Q: What is the target?

A: A DUF4286 domain-containing protein from a Bacteroidota bacterium, possibly just one domain of it.

Q: And the site? These are the starting sequences.

Target: MIIYNTTINVNDDIVDDFINWIKQKYIPKIIDTRLFIEVNLFEVLVEEEMGGITFSLQHSIRSIDDYNEFNEKYFQKFDKMFYDKFTNNYVTFSSILQKVEL

Binder, an 86-residue minibinder: GLTATREIDGDRLTLTLVFEENVTDEDLEEAIEIVEELLEEHKDNKMSQTIIKIGLDELEAIKNSDDPKARSNGQIYTFIIPPPNQ

Backbone model:
């Protein structure tokens, strides 16, 4: 299982719009690709003196092959959706992790 | 091995760090130095500073981890932020 995690810092002014858009637009569309087991949104609890509000958008993917298919077929579409909606109001740090079987 | 790629396209800078087989302490130190330089380049942008610091903390945690599996996962780290010089 692969975790594709995107940490997103968003401008204070658009936080409610961001949460609603993730719930109503982003998650339904990315689940419709059938490449994801689940997608969850978390607020990152961080100390003061930060710009914006930080979220973690955590995607669970069955395999590295499904991640590669997402990256090839869908990444640009979803990247554009974010950019078109929230231009200049967010920054991201993403990581791709493989689950270690214990 | 570490592969680092930096691209600027319009109002977006993308920095990608790919860790491949046999990640060494030197690879992690190089990645940390690259991200520290990115942090300095963006010293005047609070949102960029926030996200870069989060990524830097994650890389430092991996370097300082006692768990050898923390390094062997073929990990990819990507920052998408505005270009420097606002």
């Amino acid at each position: 299982m692969i975790i594709y995690n995107t940490t997103i810092n968003v401008n204070d002014d658009i936080v409610d719009d961001f949460i609603n858009w993730i719930k109503q637009k982003y998650i339904p569309k990315i689940i419709d690709t059938r490449l994801f087991i689940e997608v969850n949104l978390f607020e990152v609890l961080v100390e003061e003196e930060m710009g914006g509000i930080t979220f973690s958008l955590q995607h669970s993917i069955r395999s590295i092959d499904d991640y590669n298919e997402f990256n090839e077929k869908y990444f640009q579409k979803f990247d554009k959706m974010f950019y078109d909606k929230f231009t200049n109001n967010y920054v991201t740090f993403s990581s791709i992790l493989q689950k270690v079987e214990l | 091995g570490l592969t680092a790629t930096r691209e600027i396209d319009g109002d977006r800078l993308t920095l990608t760090l790919v860790f491949e087989e046999n990640v060494t302490d030197e690879d992690l130190e190089e990645a940390i130095e690259i991200v520290e330089e990115l942090l300095e380049e963006h010293k005047d942008n609070k949102m960029s500073q926030t996200i870069i610091k989060i990524g830097l903390d994650e890389l430092e945690a991996i370097k300082n981890s006692d768990d050898p599996k923390a390094r062997s996962n073929g990990q990819i780290y990507t920052f998408i932020i505005p270009p420097p010089n606002q």

A: The site centres on the target strand from Tyr90 to Ile96, which pairs with the binder's third strand. Beside it are a strand bearing Thr7 and Asn9, a loop bearing Met50, and a helix bearing Asp79 and Tyr83. Every structure here, and every gain, loss or tie, is a computed estimate rather than a measurement.

Q: Each round changes the baseline, the best binder so far. First come Ile54Val, in the second helix against target Thr7, and Phe79Trp, in the third strand against target Phe93. Do they impair binding?

A: No, predicted binding improves, and this becomes the baseline. Val54 reaches Phe93 as well as Thr7, Trp79 stays on Phe93, and binder Ile51 gains target Ile8. Packing around the Phe93 ring may be snugger, though neither change can take sole credit.

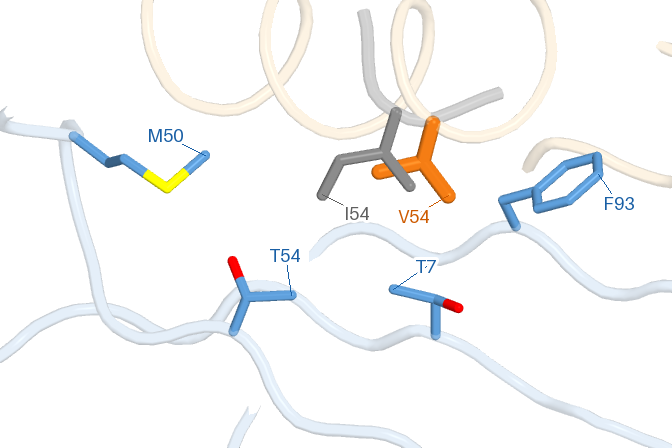
Ile54Val near target Thr7 and Phe93, with the old side chain gray, the new one orange and target residues blue. Only one of the repeated predictions is pictured each time, with dashes for its possible hydrogen bonds; the text follows the consensus of the predictions, so the two can differ.

Q: Loop residue Asn73 has no steady contact, while strand residue Thr78 hydrogen-bonds backbone to backbone with target Ser94. What's the verdict on Asn73Arg with Thr78Ser?

A: Neutral in the prediction, so the baseline stays. Arg73 finds no lasting partner either, and Ser78 keeps the bond, which needs no particular side chain.

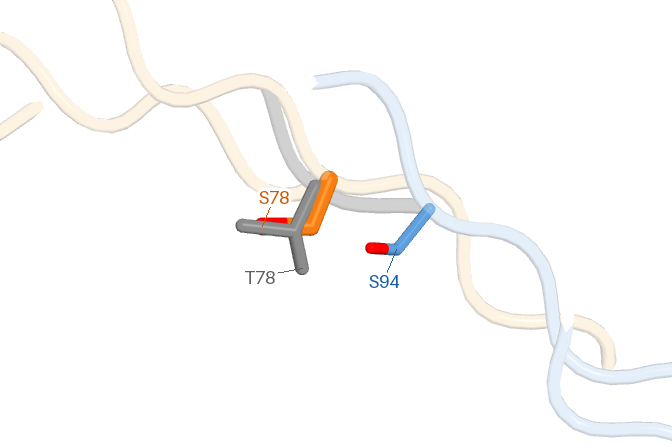
Thr78Ser beside target Ser94.

Q: Helical Ile51 lies against target Thr7, Ile8 and Val91 to Phe93, and Ile80 pairs its backbone with target Thr92. What is the net effect of Ile51Glu with Ile80Gly?

A: A large predicted loss. Glu51 hydrogen-bonds to Thr7 and the Asn9 backbone, and Gly80 still pairs with Thr92, but binder Arg12 leaves target Tyr83. Burying a charge probably costs more than the new bonds repay, and glycine may loosen the strand.

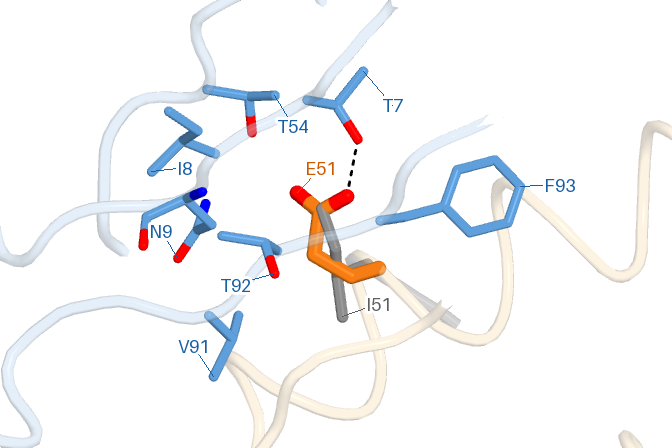
Ile51Glu among target Thr7, Asn9, Val91 and Phe93.

Q: Helical Lys46 only grazes target Gly51. How would Lys46Arg, with Thr78Ser again at the Ser94 pairing, alter the interaction?

A: It likely wouldn't, by the model. Arg46 rests on target Met50 and Ser78 keeps its backbone bond. The added contact seems too peripheral to matter.

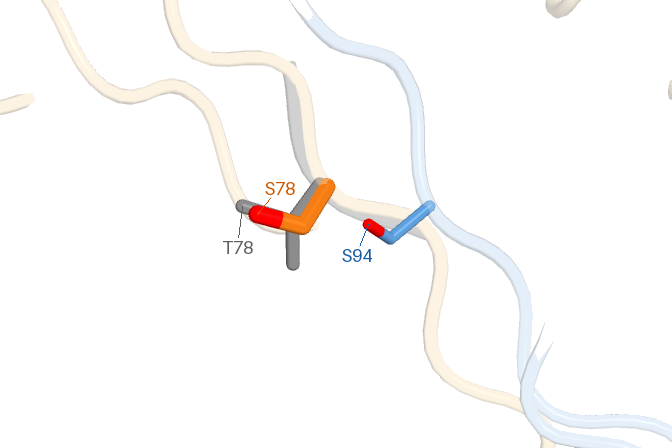
Thr78Ser next to target Ser94.

Q: Loop residue Asp11 packs against and hydrogen-bonds to target Tyr83, and Val54 touches target Thr7 and Phe93. Do Asp11Glu and Val54Ala make the association less stable?

A: Yes, it is predicted to be less stable. Glu11 merely brushes Tyr83 and Asn88, and Ala54 hardly reaches Phe93. The longer acid may overshoot its partner, while alanine seems too small to fill the space.

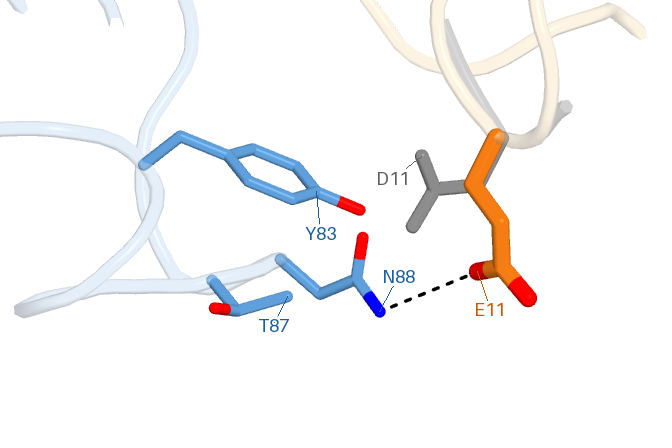
Asp11Glu near target Tyr83, Thr87 and Asn88.

Q: Arg12, in the second strand, forms a salt bridge with target Asp79 and leans on Tyr83. Helical Gly55 skims target Phe93. Is Arg12Pro with Gly55Glu an upgrade?

A: No, a steep predicted downgrade, with no reliable bound arrangement. Proline cannot form the salt bridge and suits strands poorly, while glutamate may crowd Phe93. Either could be responsible.

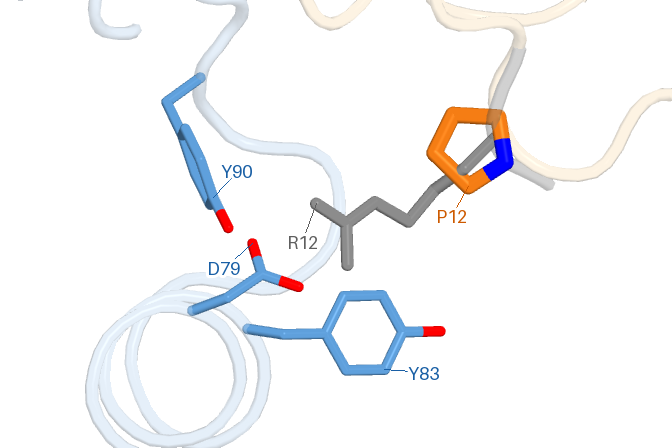
Arg12Pro laid onto the baseline's pose, near target Asp79, Tyr83 and Tyr90.

Q: Back to Ile51, in its patch between target Thr7 and Phe93, and Gly55, at the edge of Phe93. Do Ile51Glu and Gly55Asn impair binding?

A: Yes, predicted binding is severely impaired, and the model cannot place the binder with confidence. Glu51 still allowed a pose when paired with Gly80, so a side chain at 55 may add to the trouble.

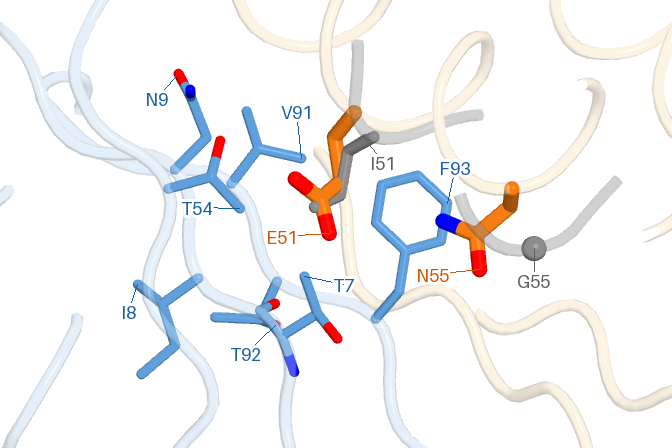
Ile51Glu and Gly55Asn near target Thr7, Val91 and Phe93.

Q: Val54 and its helix neighbour Glu58 both touch target Phe93, and Val54 also meets Thr7. What's the verdict on Val54Thr with Glu58Leu?

A: Unfavourable, with weaker predicted binding. Both keep Phe93, but Thr54 loses Thr7. A hydroxyl may sit poorly there, or Glu58 may be missed; the pair cannot tell us which.

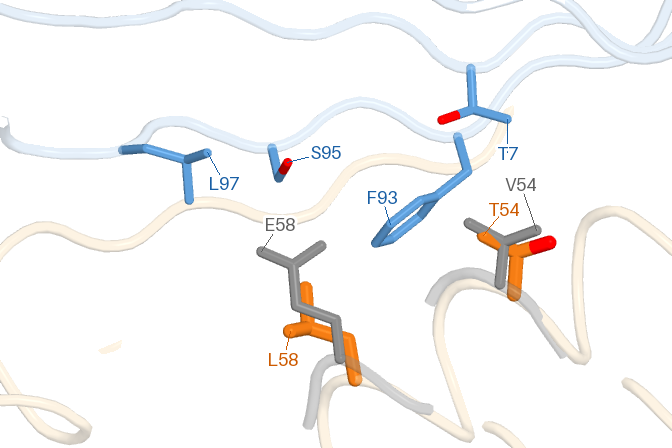
Val54Thr and Glu58Leu near target Thr7, Phe93 and Ser95.

Q: With Val54 against target Thr7 and Phe93, and Thr78 paired with Ser94, what is the net effect of Val54His with Thr78Ser?

A: No net effect is predicted, and the baseline stands. His54 gives up Phe93 but keeps Thr7, touches target Thr54 and hydrogen-bonds to target Glu47. Ser78 pairs as before. A polar residue seems tolerable at binder position 54 if it finds a partner.

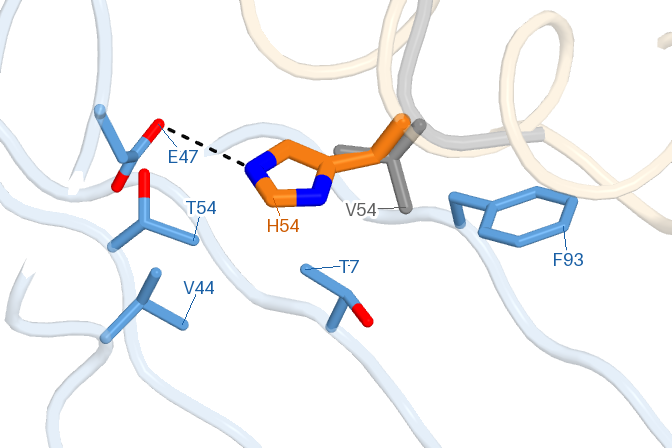
Val54His among target Thr7, Glu47, Thr54 and Phe93.

Q: Ile51 still spans target Thr7, Ile8 and Val91 to Phe93, and Ile80 pairs with Thr92. How would Ile51Thr with Ile80Met alter the interaction?

A: It is expected to weaken it. Thr51 loses Thr7 and Ile8, while Met80 keeps the pairing and adds target Phe75. Binder Arg12 and Met47 slip off target Tyr83 and Tyr90, respectively. A hydroxyl on this largely nonpolar patch is a plausible cause.

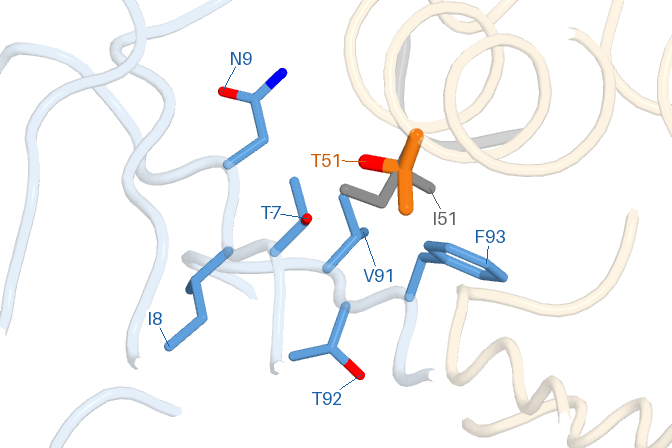
Ile51Thr near target Thr7, Ile8, Val91 and Phe93.

Q: Strand residue Tyr77 rests on target Phe93 and Ser95, and loop residue Pro82 just reaches target Val91. Do Tyr77Phe and Pro82Phe make the association less stable?

A: No, it is predicted to be more stable, and both changes enter the baseline. Phe77 keeps Phe93, while Phe82 lies against target Asn88 and Val91. The new ring probably covers surface that proline left open, though it is not tested alone.

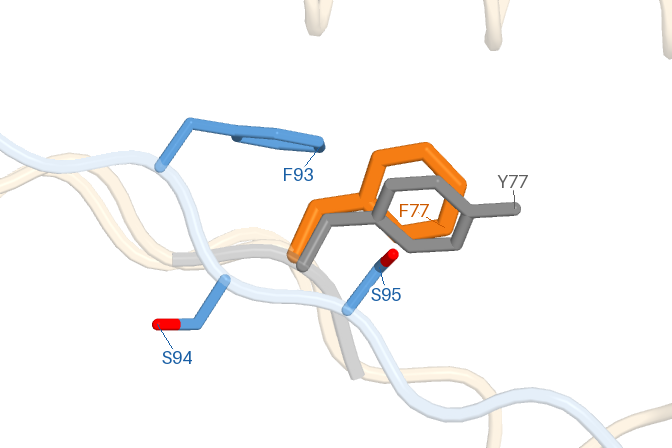
Tyr77Phe beside target Phe93, Ser94 and Ser95.

Q: Helical Met47 lies across target Asn9, Val10, Asn11 and Gly51, and Phe77 touches target Phe93. Is Met47Gly with Phe77Asn an upgrade?

A: No, a major predicted downgrade. Gly47 makes only glancing contact with target Asn9, Met50 and Val91, while Asn77 stays on Phe93. Removing methionine likely leaves a gap and loosens the helix, and asparagine offers less nonpolar surface than a ring.

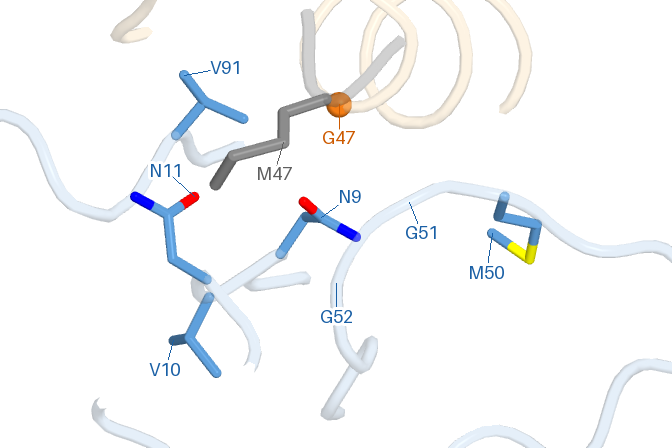
Met47Gly near target Asn9, Val10, Asn11 and Gly51.

Q: Arg12 holds target Asp79 and Tyr83, and strand residue Ile81 sits on target Val91. Do Arg12Gln and Ile81Arg impair binding?

A: Yes, heavily in the prediction, which yields no trustworthy complex. Glutamine lacks the charge for a salt bridge, and Arg81 would bring a charge against nonpolar Val91. Both could contribute.

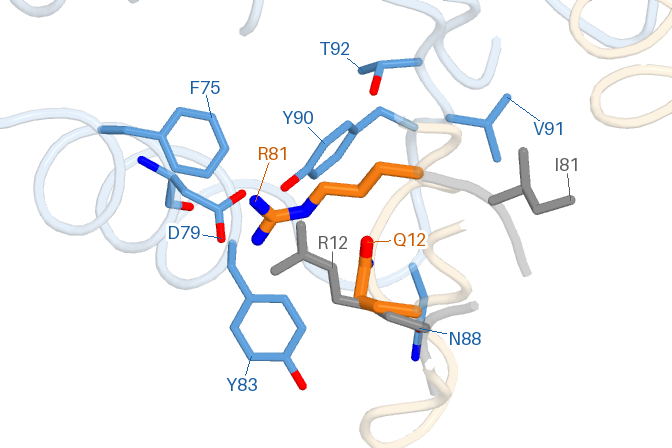
Arg12Gln and Ile81Arg laid onto the baseline's pose, near target Asp79, Tyr83 and Val91.

Q: Gly55 skims target Phe93, and Phe82 covers target Asn88 and Val91. What's the verdict on Gly55Ile with Phe82Asp?

A: Very unfavourable for predicted binding, and the binder's placement becomes uncertain. Aspartate would replace the ring's packing with a charge. Acidic, polar and nonpolar replacements for Gly55 have now fared alike, which suggests a lack of room, although each comes with another change.

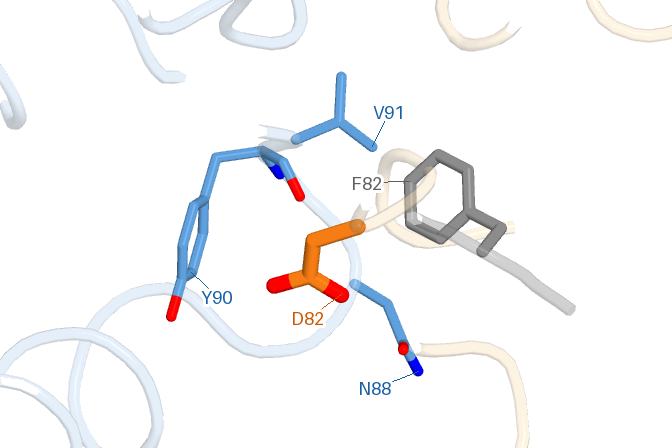
Phe82Asp laid onto the baseline's pose, near target Asn88, Tyr90 and Val91.

Q: Ile51 now contacts target Thr7 to Asn9 and Val91 to Phe93, and Phe77 meets Phe93. What is the net effect of Ile51Lys with Phe77Trp?

A: A large computed loss, without a dependable binding geometry. Position 51 seems to suit a positive charge no better than a negative one, and the bulkier Trp77 may crowd its neighbours.

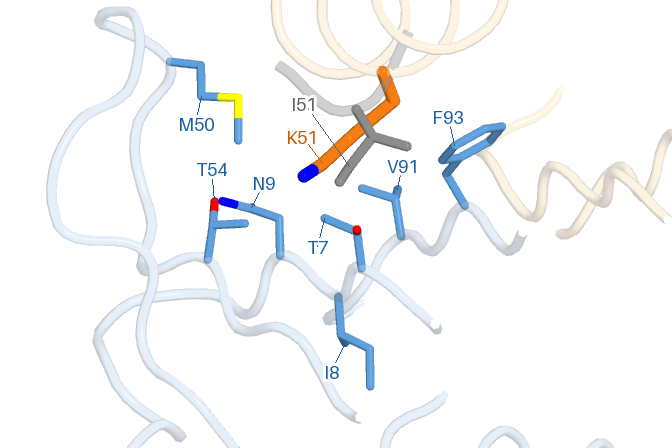
Ile51Lys among target Thr7, Asn9, Val91 and Phe93.

Q: Glu33, in the first helix, has no steady target contact, while Ile51 spans those same two target strands. How would Glu33Ala with Ile51Val alter the interaction?

A: It is predicted to strengthen it, giving a new baseline. Val51 touches only Val91 and Thr92, Ala33 stays clear of the target, and Val54 loses Thr7. However, binder Thr50 gains target Asn9, Phe77 gains Ser95, and Gln75 hydrogen-bonds to the Ile96 backbone. A smaller side chain may let the binder settle differently, though Ala33 could also contribute. Valine and threonine are similar in size, so the Thr51 variant's setback more likely reflects polarity, or Met80, than lost bulk.

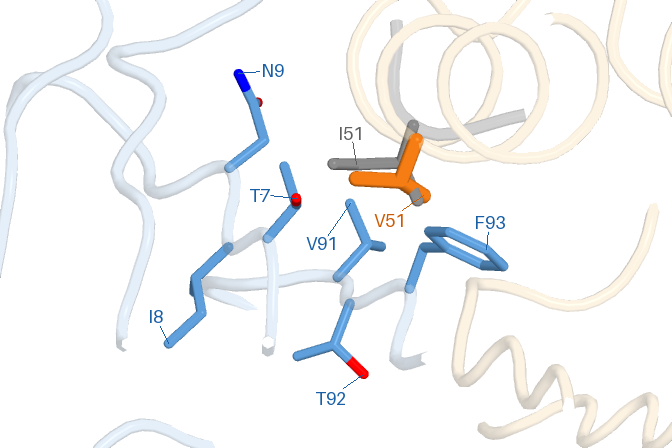
Ile51Val near target Thr7, Val91, Thr92 and Phe93.

Q: Helical Ser48 grazes target Val91, and strand residue Gly74 grazes target Ile96. Do Ser48Gln and Gly74Thr make the association less stable?

A: Yes, predicted stability falls, so neither is kept. Gln48 still only brushes Val91, and Thr74 has no steady contact. Binder Thr50 loses Asn9, and Gln75 loses its bond to Ile96. Replacing glycine may shift the start of the strand.

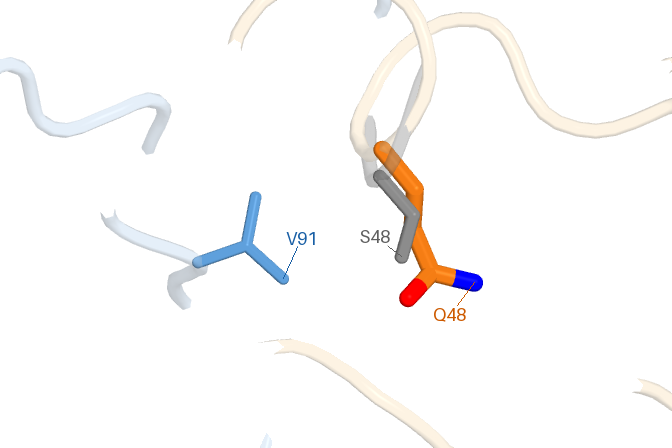
Ser48Gln beside target Val91.

Q: Which design comes out best overall?

A: The baseline carrying Glu33Ala, Ile51Val, Ile54Val, Tyr77Phe, Phe79Trp and Pro82Phe. It is predicted to bind far better than the start, with a confidently modelled interface.

Final binder: GLTATREIDGDRLTLTLVFEENVTDEDLEEAIAIVEELLEEHKDNKMSQTVIKVGLDELEAIKNSDDPKARSNGQIFTWIIFPPNQ

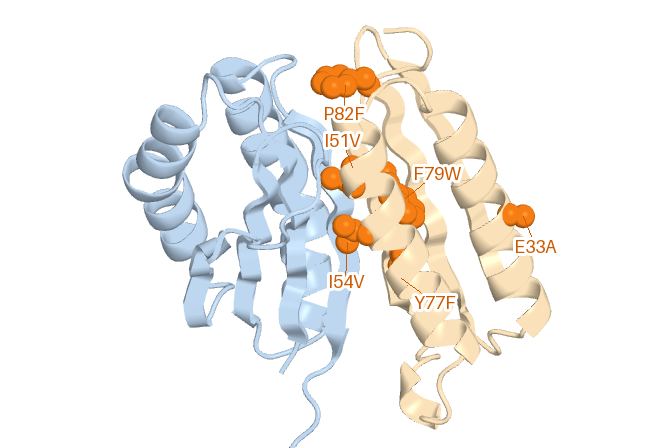
The whole final complex, with the target pale blue, the binder pale orange and side chains that differ from the start as orange spheres.

Q: What does this target want from a binder?

A: The predictions favour a strand whose backbone at 78 and 80 pairs with target Ser94 and Thr92, with threonine or serine serving at 78. Around it they favour nonpolar packing: aromatic rings at 77 and 79 and valine at 54 against target Phe93, and Val51, Ile81 and Phe82 against target Val91. A long side chain like Met47 covers target Asn9 to Asn11. On the polar flank, Arg12 pairs with target Asp79, and the short acid Asp11 bonds to target Tyr83 and Asn88.

They disfavour charged or polar residues at 51, charges at 81 or 82, losing Arg12 or Met47, shrinking 54 to alanine, and replacing Gly55 or perhaps Gly74. Since the changes come in pairs, each single-position preference remains an inference.